# Mutations in a minibinder against a HIT domain-containing protein

The starting design is an 89-residue minibinder that lays two helices and its N-terminal loop against a HIT domain-containing protein. All structures and binding outcomes here are computed rather than measured, and may be mistaken.

Target: MSCIFCKIVAGEIPCHKVFEDENLLAFLDIHPCNPGHTLVIPKQHFENLLETPAVVVLQLMNGVHTLAPRVVAAVGAHGFNLGVNTGPASGQVIMHTHAHIIPRFEHDGLVHWPTKEMTSDELHQITLKICKGI

Starting design: SYYDSMSREERFEKIYELMEELFREIEYVLSNPEYPDEMAELLFEYYYEYGVALLEYLSEEEVEEILEYLEENYDEDAVEELRERYEEQ

Backbone model:
Amino acid sequence: MSCIFCKIVAGEIPCHKVFEDENLLAFLDIHPCNPGHTLVIPKQHFENLLETPAVVVLQLMNGVHTLAPRVVAAVGAHGFNLGVNTGPASGQVIMHTHAHIIPRFEHDGLVHWPTKEMTSDELHQITLKICKGI
Amino acid sequence: SYYDSMSREERFEKIYELMEELFREIEYVLSNPEYPDEMAELLFEYYYEYGVALLEYLSEEEVEEILEYLEENYDEDAVEELRERYEEQ
């Protein structure tokens, strides 16, 4: 199937639009985590963040920066999470680059990622591997 | 506004095509062992919800025509799920 988000950009599939410019479309997630859960997408199709050209990533982040305060204020939230799911282990199911703005409220039932303990040596070895690839 | 600029017949034909595309995707995902069940279920929630939104542009007679076609040609359980969600509106 062609991309469902491309069809939303074209107007073929309806959405609850909150913003649109030449490069971006933003609309409410139809299965929201909290009131005001918003998706910001480039109008051009890229499968995920890593395949998205840097200039488009910058446009996307600028759109989030502009919109998130308006979303938070509109729903009376106390903050928000910004998320971009990239690849299958992250839970990405629609293969069109999109950023989530998830409004957060005190006691909203959403939890932080659990953490893991790591030794200083383990952290050091991971650092070396990452830096070696730069 | 996209559909508001179309004749009723053009709107029906376009939504019919989109519904077929959605159900072809559902069948592709159901037949693909690489899709974990949890991810498939999440994706189908989006397909069903957007499917209902499309059907809301149509008359009840037009909706029934599409649903009968889908029931004859696509996965019966998936089409029943769409029908149930549409009727709950």

The binder's loop and first helix meet the target's N-terminal region, including Met1, Lys7 and Glu12. Its second helix covers a largely hydrophobic surface that includes target Ile4, Ile8, Ile13, Pro14, Ile30, His31, Val93 and Ile94. Each step mutates the best design so far and is compared with it.

## 1. Arginine in place of Glu17

Binder Glu17, in the first helix, has no stable contact with the target. With arginine, the design ranks about the same. Arginine finds no partner either, which probably explains why reversing the charge matters little.

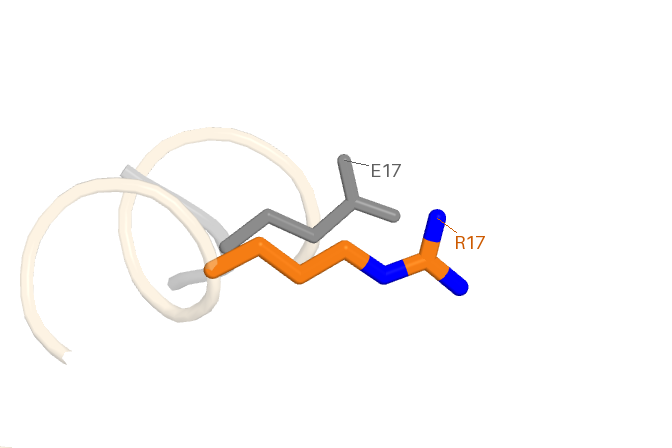
Arginine in place of Glu17, with the old side chain gray and the new one orange; target residues, blue in close-ups, are too distant to appear. Here and below, any dashes link polar atoms that lie close in one sampled model; the text goes by what most predictions agree on, which may be fewer bonds.

## 2. Tryptophan in place of Glu45

Binder Glu45, in the second helix, rests against target His31 and hydrogen-bonds to it through its own backbone. Predicted binding is essentially unchanged by tryptophan. The ring touches target Ile30 and His31, but the hydrogen bond disappears, so gain and loss may cancel.

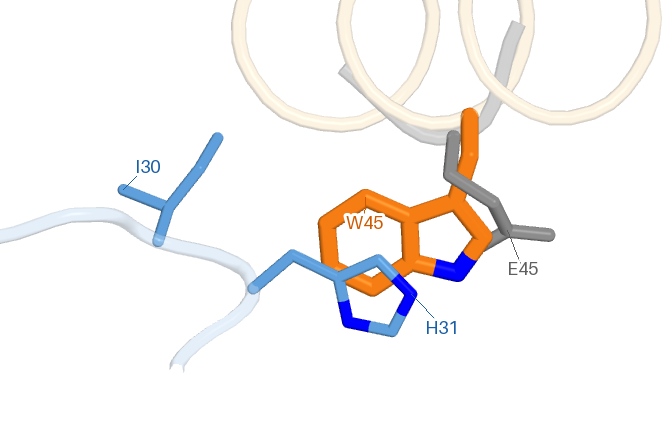
Tryptophan in place of Glu45, beside target Ile30 and His31.

## 3. Valine in place of Leu43

Binder Leu43, in the second helix, lies against target Val93. Valine is disfavored by the calculation. It still reaches Val93, but binder Tyr46 shifts from target Ile94 to Val93, and binder Leu54 loses target Pro14. The shorter side chain may change how the helix sits.

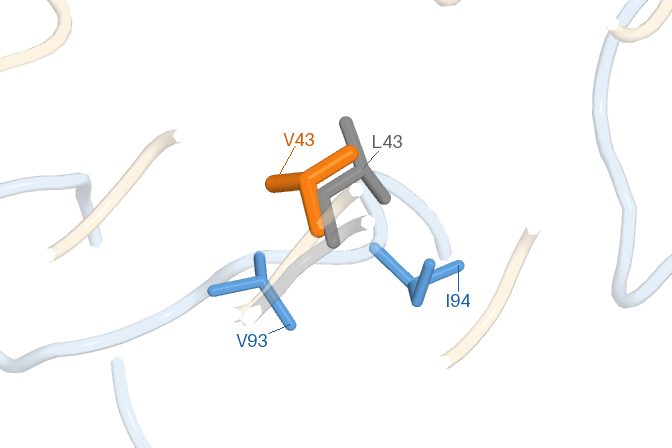
Valine in place of Leu43, with target Val93 and Ile94.

## 4. Threonine in place of Tyr2

In the binder's N-terminal loop, Tyr2 covers target Gly11 and Glu12. The threonine variant ranks lower. Threonine only grazes Gly11, suggesting that it is too small to cover this target loop as a ring does.

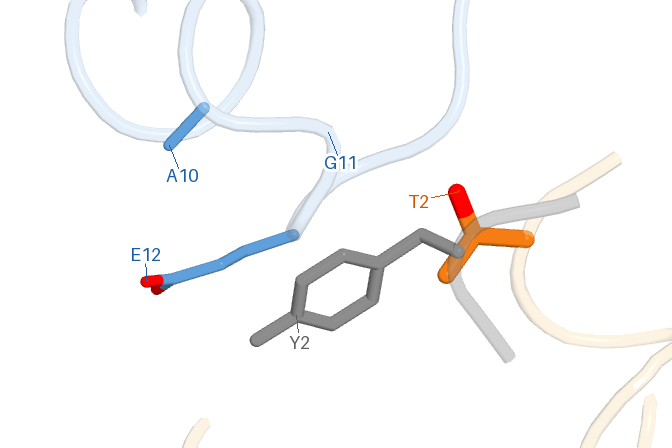
Threonine in place of Tyr2, near target Ala10, Gly11 and Glu12.

## 5. Histidine in place of Tyr3

The binder's neighboring Tyr3 leans on target Glu12 and hydrogen-bonds to its backbone. Predicted binding is much weaker with histidine, which makes no lasting target contact. Binder Tyr2 takes over the hydrogen bond and binder Tyr28 meets target Met1, but these apparently cannot make up for the lost tyrosine.

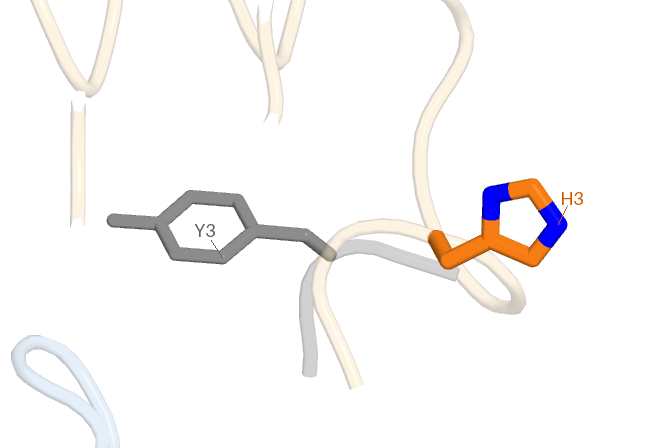
Histidine in place of Tyr3, with the old binder overlaid on the new pose and no target residue near enough to draw.

## 6. Isoleucine in place of Leu43

Isoleucine keeps the size of binder Leu43, which contacts target Val93, but branches closer to the backbone. The design ranks lower. Val93 remains in contact, yet binder Met39, Tyr46 and Tyr57 lose target Gly91, Ile94 and Pro14, respectively. Shape appears to matter here as well as size.

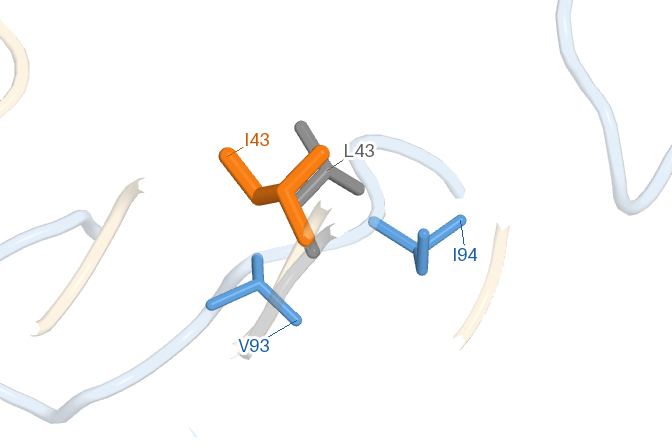
Isoleucine in place of Leu43, with target Val93 and Ile94.

## 7. Glutamate in place of Tyr28

Binder Tyr28, in the first helix, has no persistent target contact. Glutamate is favored by the calculation and is carried forward. It makes no stable contact either, so the contacts do not explain the gain.

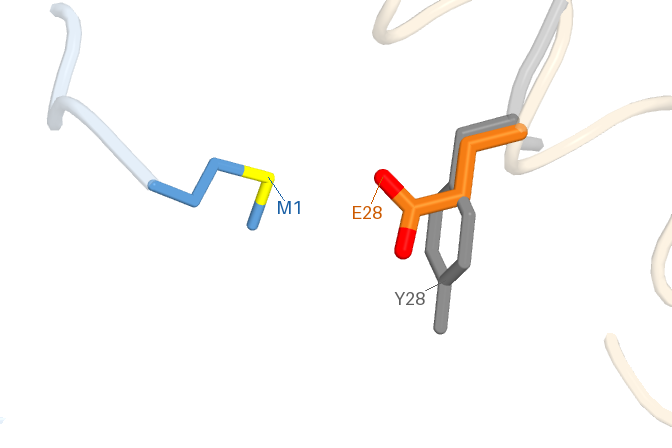
Glutamate in place of Tyr28, near target Met1.

## 8. Aspartate in place of Glu25

Binder Glu25, also in the first helix, touches target Met1. Predicted binding is stronger with aspartate, and this becomes the best design so far. Asp25 contacts target Met1 and Ser2, hydrogen-bonding to both the backbone and side chain of Ser2. Binder Glu28 and Val29 now also meet Met1, with Glu28 hydrogen-bonding to its backbone. The shorter acid probably suits a closer fit to the target's N-terminus.

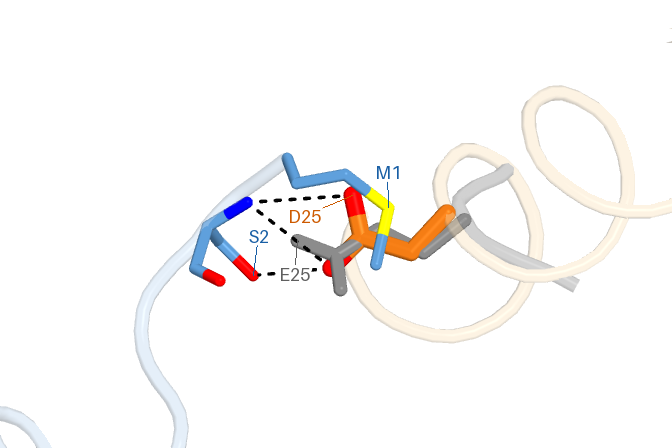
Aspartate in place of Glu25, with target Met1 and Ser2.

## 9. Asparagine in place of Glu45

Binder Glu45 contacts target His31 and forms a backbone hydrogen bond to it. Asparagine leaves the ranking about level. It merely brushes His31, suggesting that this position contributes little.

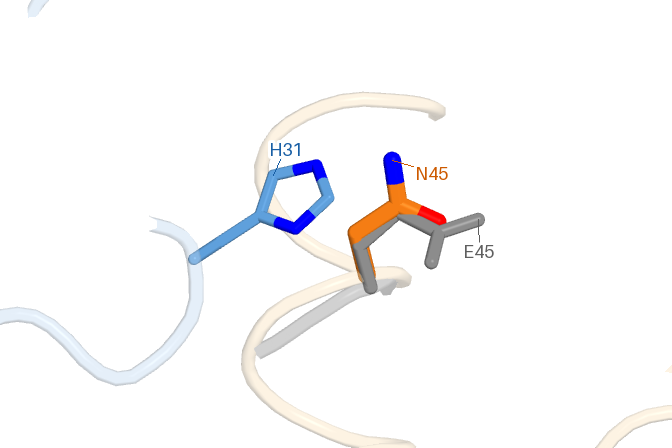
Asparagine in place of Glu45, beside target His31.

## 10. Lysine in place of Tyr3

Binder Tyr3 sits against target Glu12, hydrogen-bonded to its backbone. The calculation disfavors lysine. Despite its complementary charge, it only skims target Ala10, Gly11 and Glu12. Binder Tyr2 again takes over the hydrogen bond, and trades target Gly11 for Pro14. As with histidine, the likely deficit is tyrosine's combination of a broad ring and a far-reaching hydroxyl.

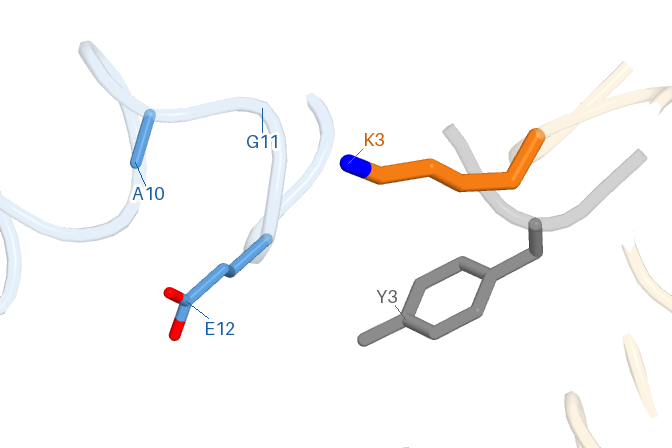
Lysine in place of Tyr3, near target Ala10, Gly11 and Glu12.

## 11. Alanine in place of Leu43

Alanine trims binder Leu43, a partner of target Val93, to a methyl group. The variant ranks far lower. Ala43 hardly reaches Val93, and binder Tyr46 again loses target Ile94, although binder Leu22 gains target Ile4. Every replacement tried here breaks the Tyr46–Ile94 contact, so leucine may both cover Val93 and position its neighbor.

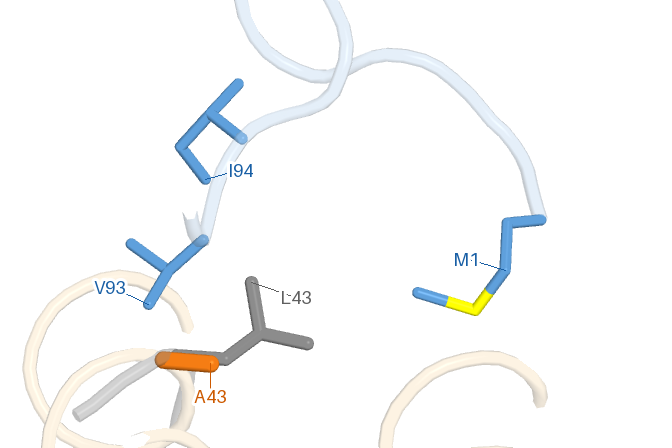
Alanine in place of Leu43, with target Met1, Val93 and Ile94.

## 12. Isoleucine in place of Ala53

Binder Ala53, in the second helix, lightly touches target Pro14. The calculation is indifferent to isoleucine. It meets Pro14 more fully, but binder Leu18 loses target Glu12, perhaps offsetting the gain.

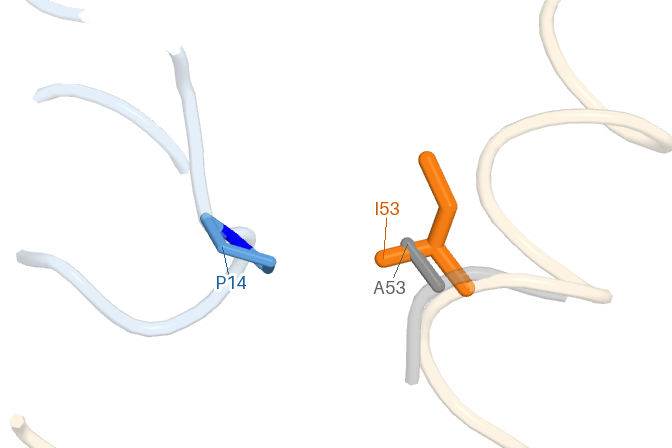
Isoleucine in place of Ala53, beside target Pro14.

## 13. Tyrosine in place of Leu18

Binder Leu18, in the first helix, nestles against target Lys7 and Glu12. Tyrosine makes predicted binding much weaker. The ring contacts target Lys7 and Ile13 but not Glu12. Binder Lys14 also loses Glu12, including their salt bridge, and binder Glu28 loses its hydrogen bond to target Met1. The bulkier residue probably displaces its neighbors.

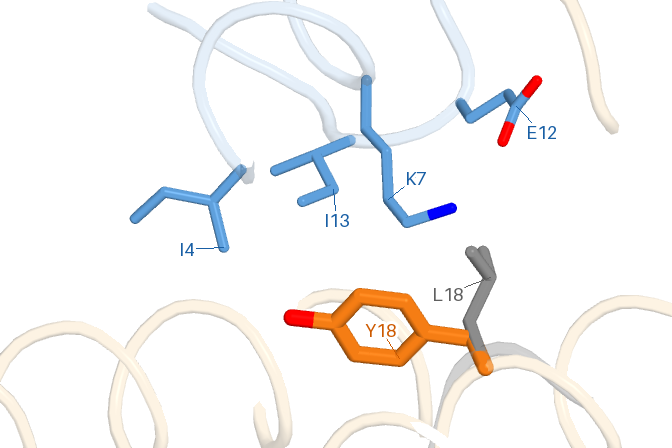
Tyrosine in place of Leu18, among target Ile4, Lys7, Glu12 and Ile13.

## 14. Proline in place of Ser7

Ser7, in the binder's N-terminal loop, makes no steady contact with the target. With proline, predicted binding is about the same. Proline also stays off the interface, and the loop seems to tolerate its rigidity.

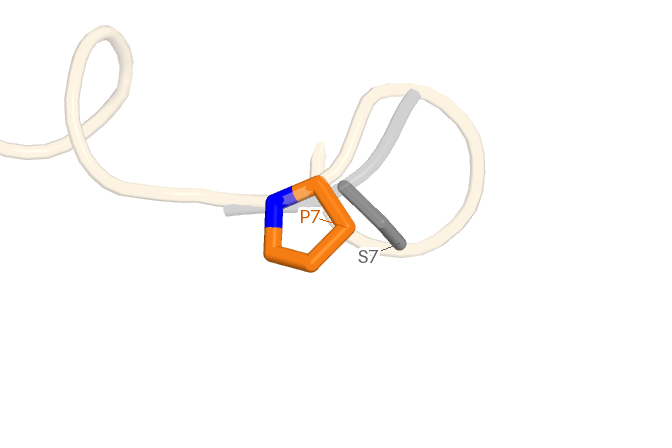
Proline in place of Ser7, with no target residue close enough to show.

## 15. Histidine in place of Tyr46

Binder Tyr46, in the second helix, contacts target Asp29, Ile30, His31 and Ile94 and hydrogen-bonds to Asp29. The histidine variant ranks lower. Only Ile94 is retained, probably because the smaller ring cannot span the site. Elsewhere, binder Leu22 gains target Ile4, and binder Glu28 loses its hydrogen bond to target Met1.

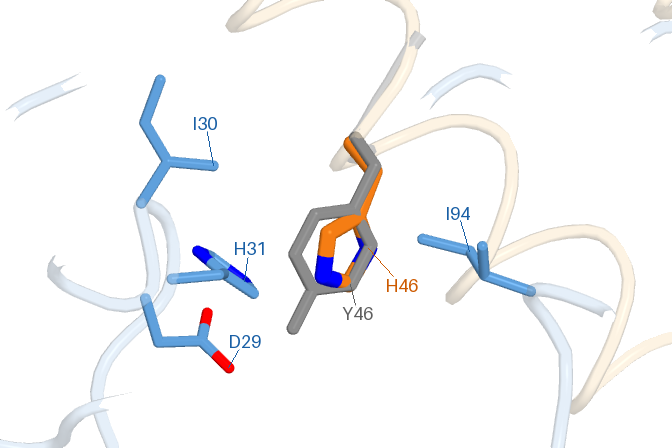
Histidine in place of Tyr46, with target Asp29, Ile30, His31 and Ile94.

## 16. Glutamate in place of Tyr50

A helical turn further on, binder Tyr50 sits among target Ile4, Ile8, Ile13 and Ile30. Glutamate is strongly disfavored by the calculation. It forms a salt bridge with target Lys7 but keeps only Ile13 of the isoleucines. Binder Tyr46 loses target Asp29, and the hydrogen bond from binder Glu28 to target Met1 disappears. An ion pair seems a poor exchange for filling this hydrophobic patch.

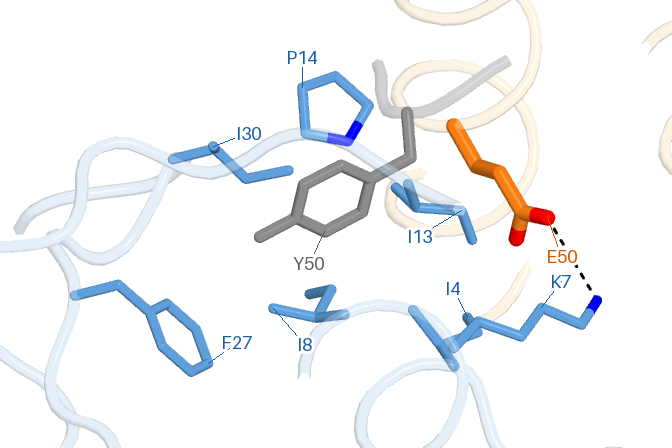
Glutamate in place of Tyr50, with target Lys7 and the surrounding Ile4, Ile8, Ile13 and Ile30.

## 17. Leucine in place of Glu49

In the best design so far, Glu49 of the binder's second helix touches target Ile30. Predicted binding is stronger with leucine, which is kept. Leu49 contacts both Ile30 and target His31, and a nonpolar side chain probably suits this surface better than a carboxylate. The gain comes even though binder Glu28 loses its hydrogen bond to target Met1.

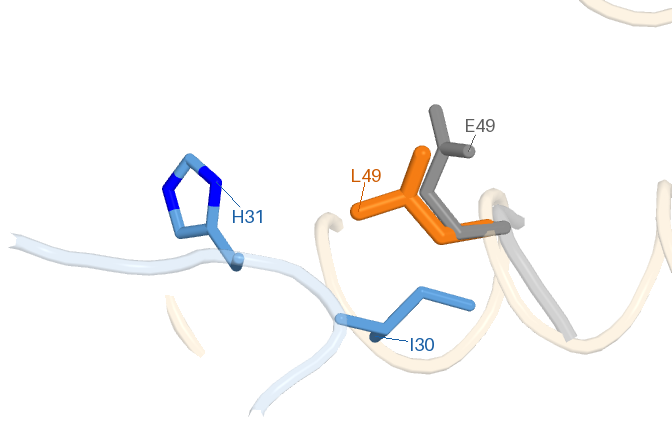
Leucine in place of Glu49, against target Ile30 and His31.

## The resulting design

The best design overall carries Asp25, Glu28 and Leu49. It ranks far higher than the start, and its interface is predicted with confidence.

Final design: SYYDSMSREERFEKIYELMEELFRDIEEVLSNPEYPDEMAELLFEYYYLYGVALLEYLSEEEVEEILEYLEENYDEDAVEELRERYEEQ

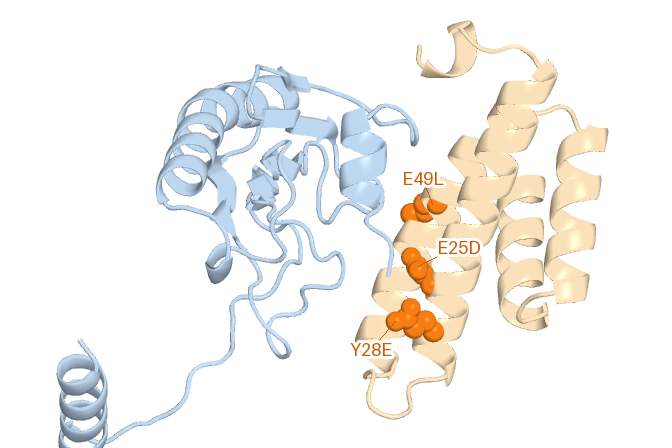
The final complex, with the target pale blue, the binder pale orange and the side chains that differ from the start as orange spheres.

## What the target wants from a binder

On the binder's second helix, the predictions favor Tyr50 among the target's isoleucines, Tyr46 reaching target Asp29, Leu43 against target Val93, and Leu49 over target Ile30 and His31. Around target Glu12, they favor binder Tyr2, Tyr3 and a compact Leu18 that leaves the Lys14 salt bridge intact. At the target's N-terminus, they favor binder Asp25 hydrogen-bonded to target Ser2, with glutamate at binder position 28 preferred for unclear reasons.

Binder positions 7, 17, 45 and 53 tolerate the mutations tried. The calculations argue against replacing the tyrosines at binder positions 2, 3, 46 and 50 with smaller or charged residues, shortening or reshaping Leu43, and adding a bulky ring at position 18.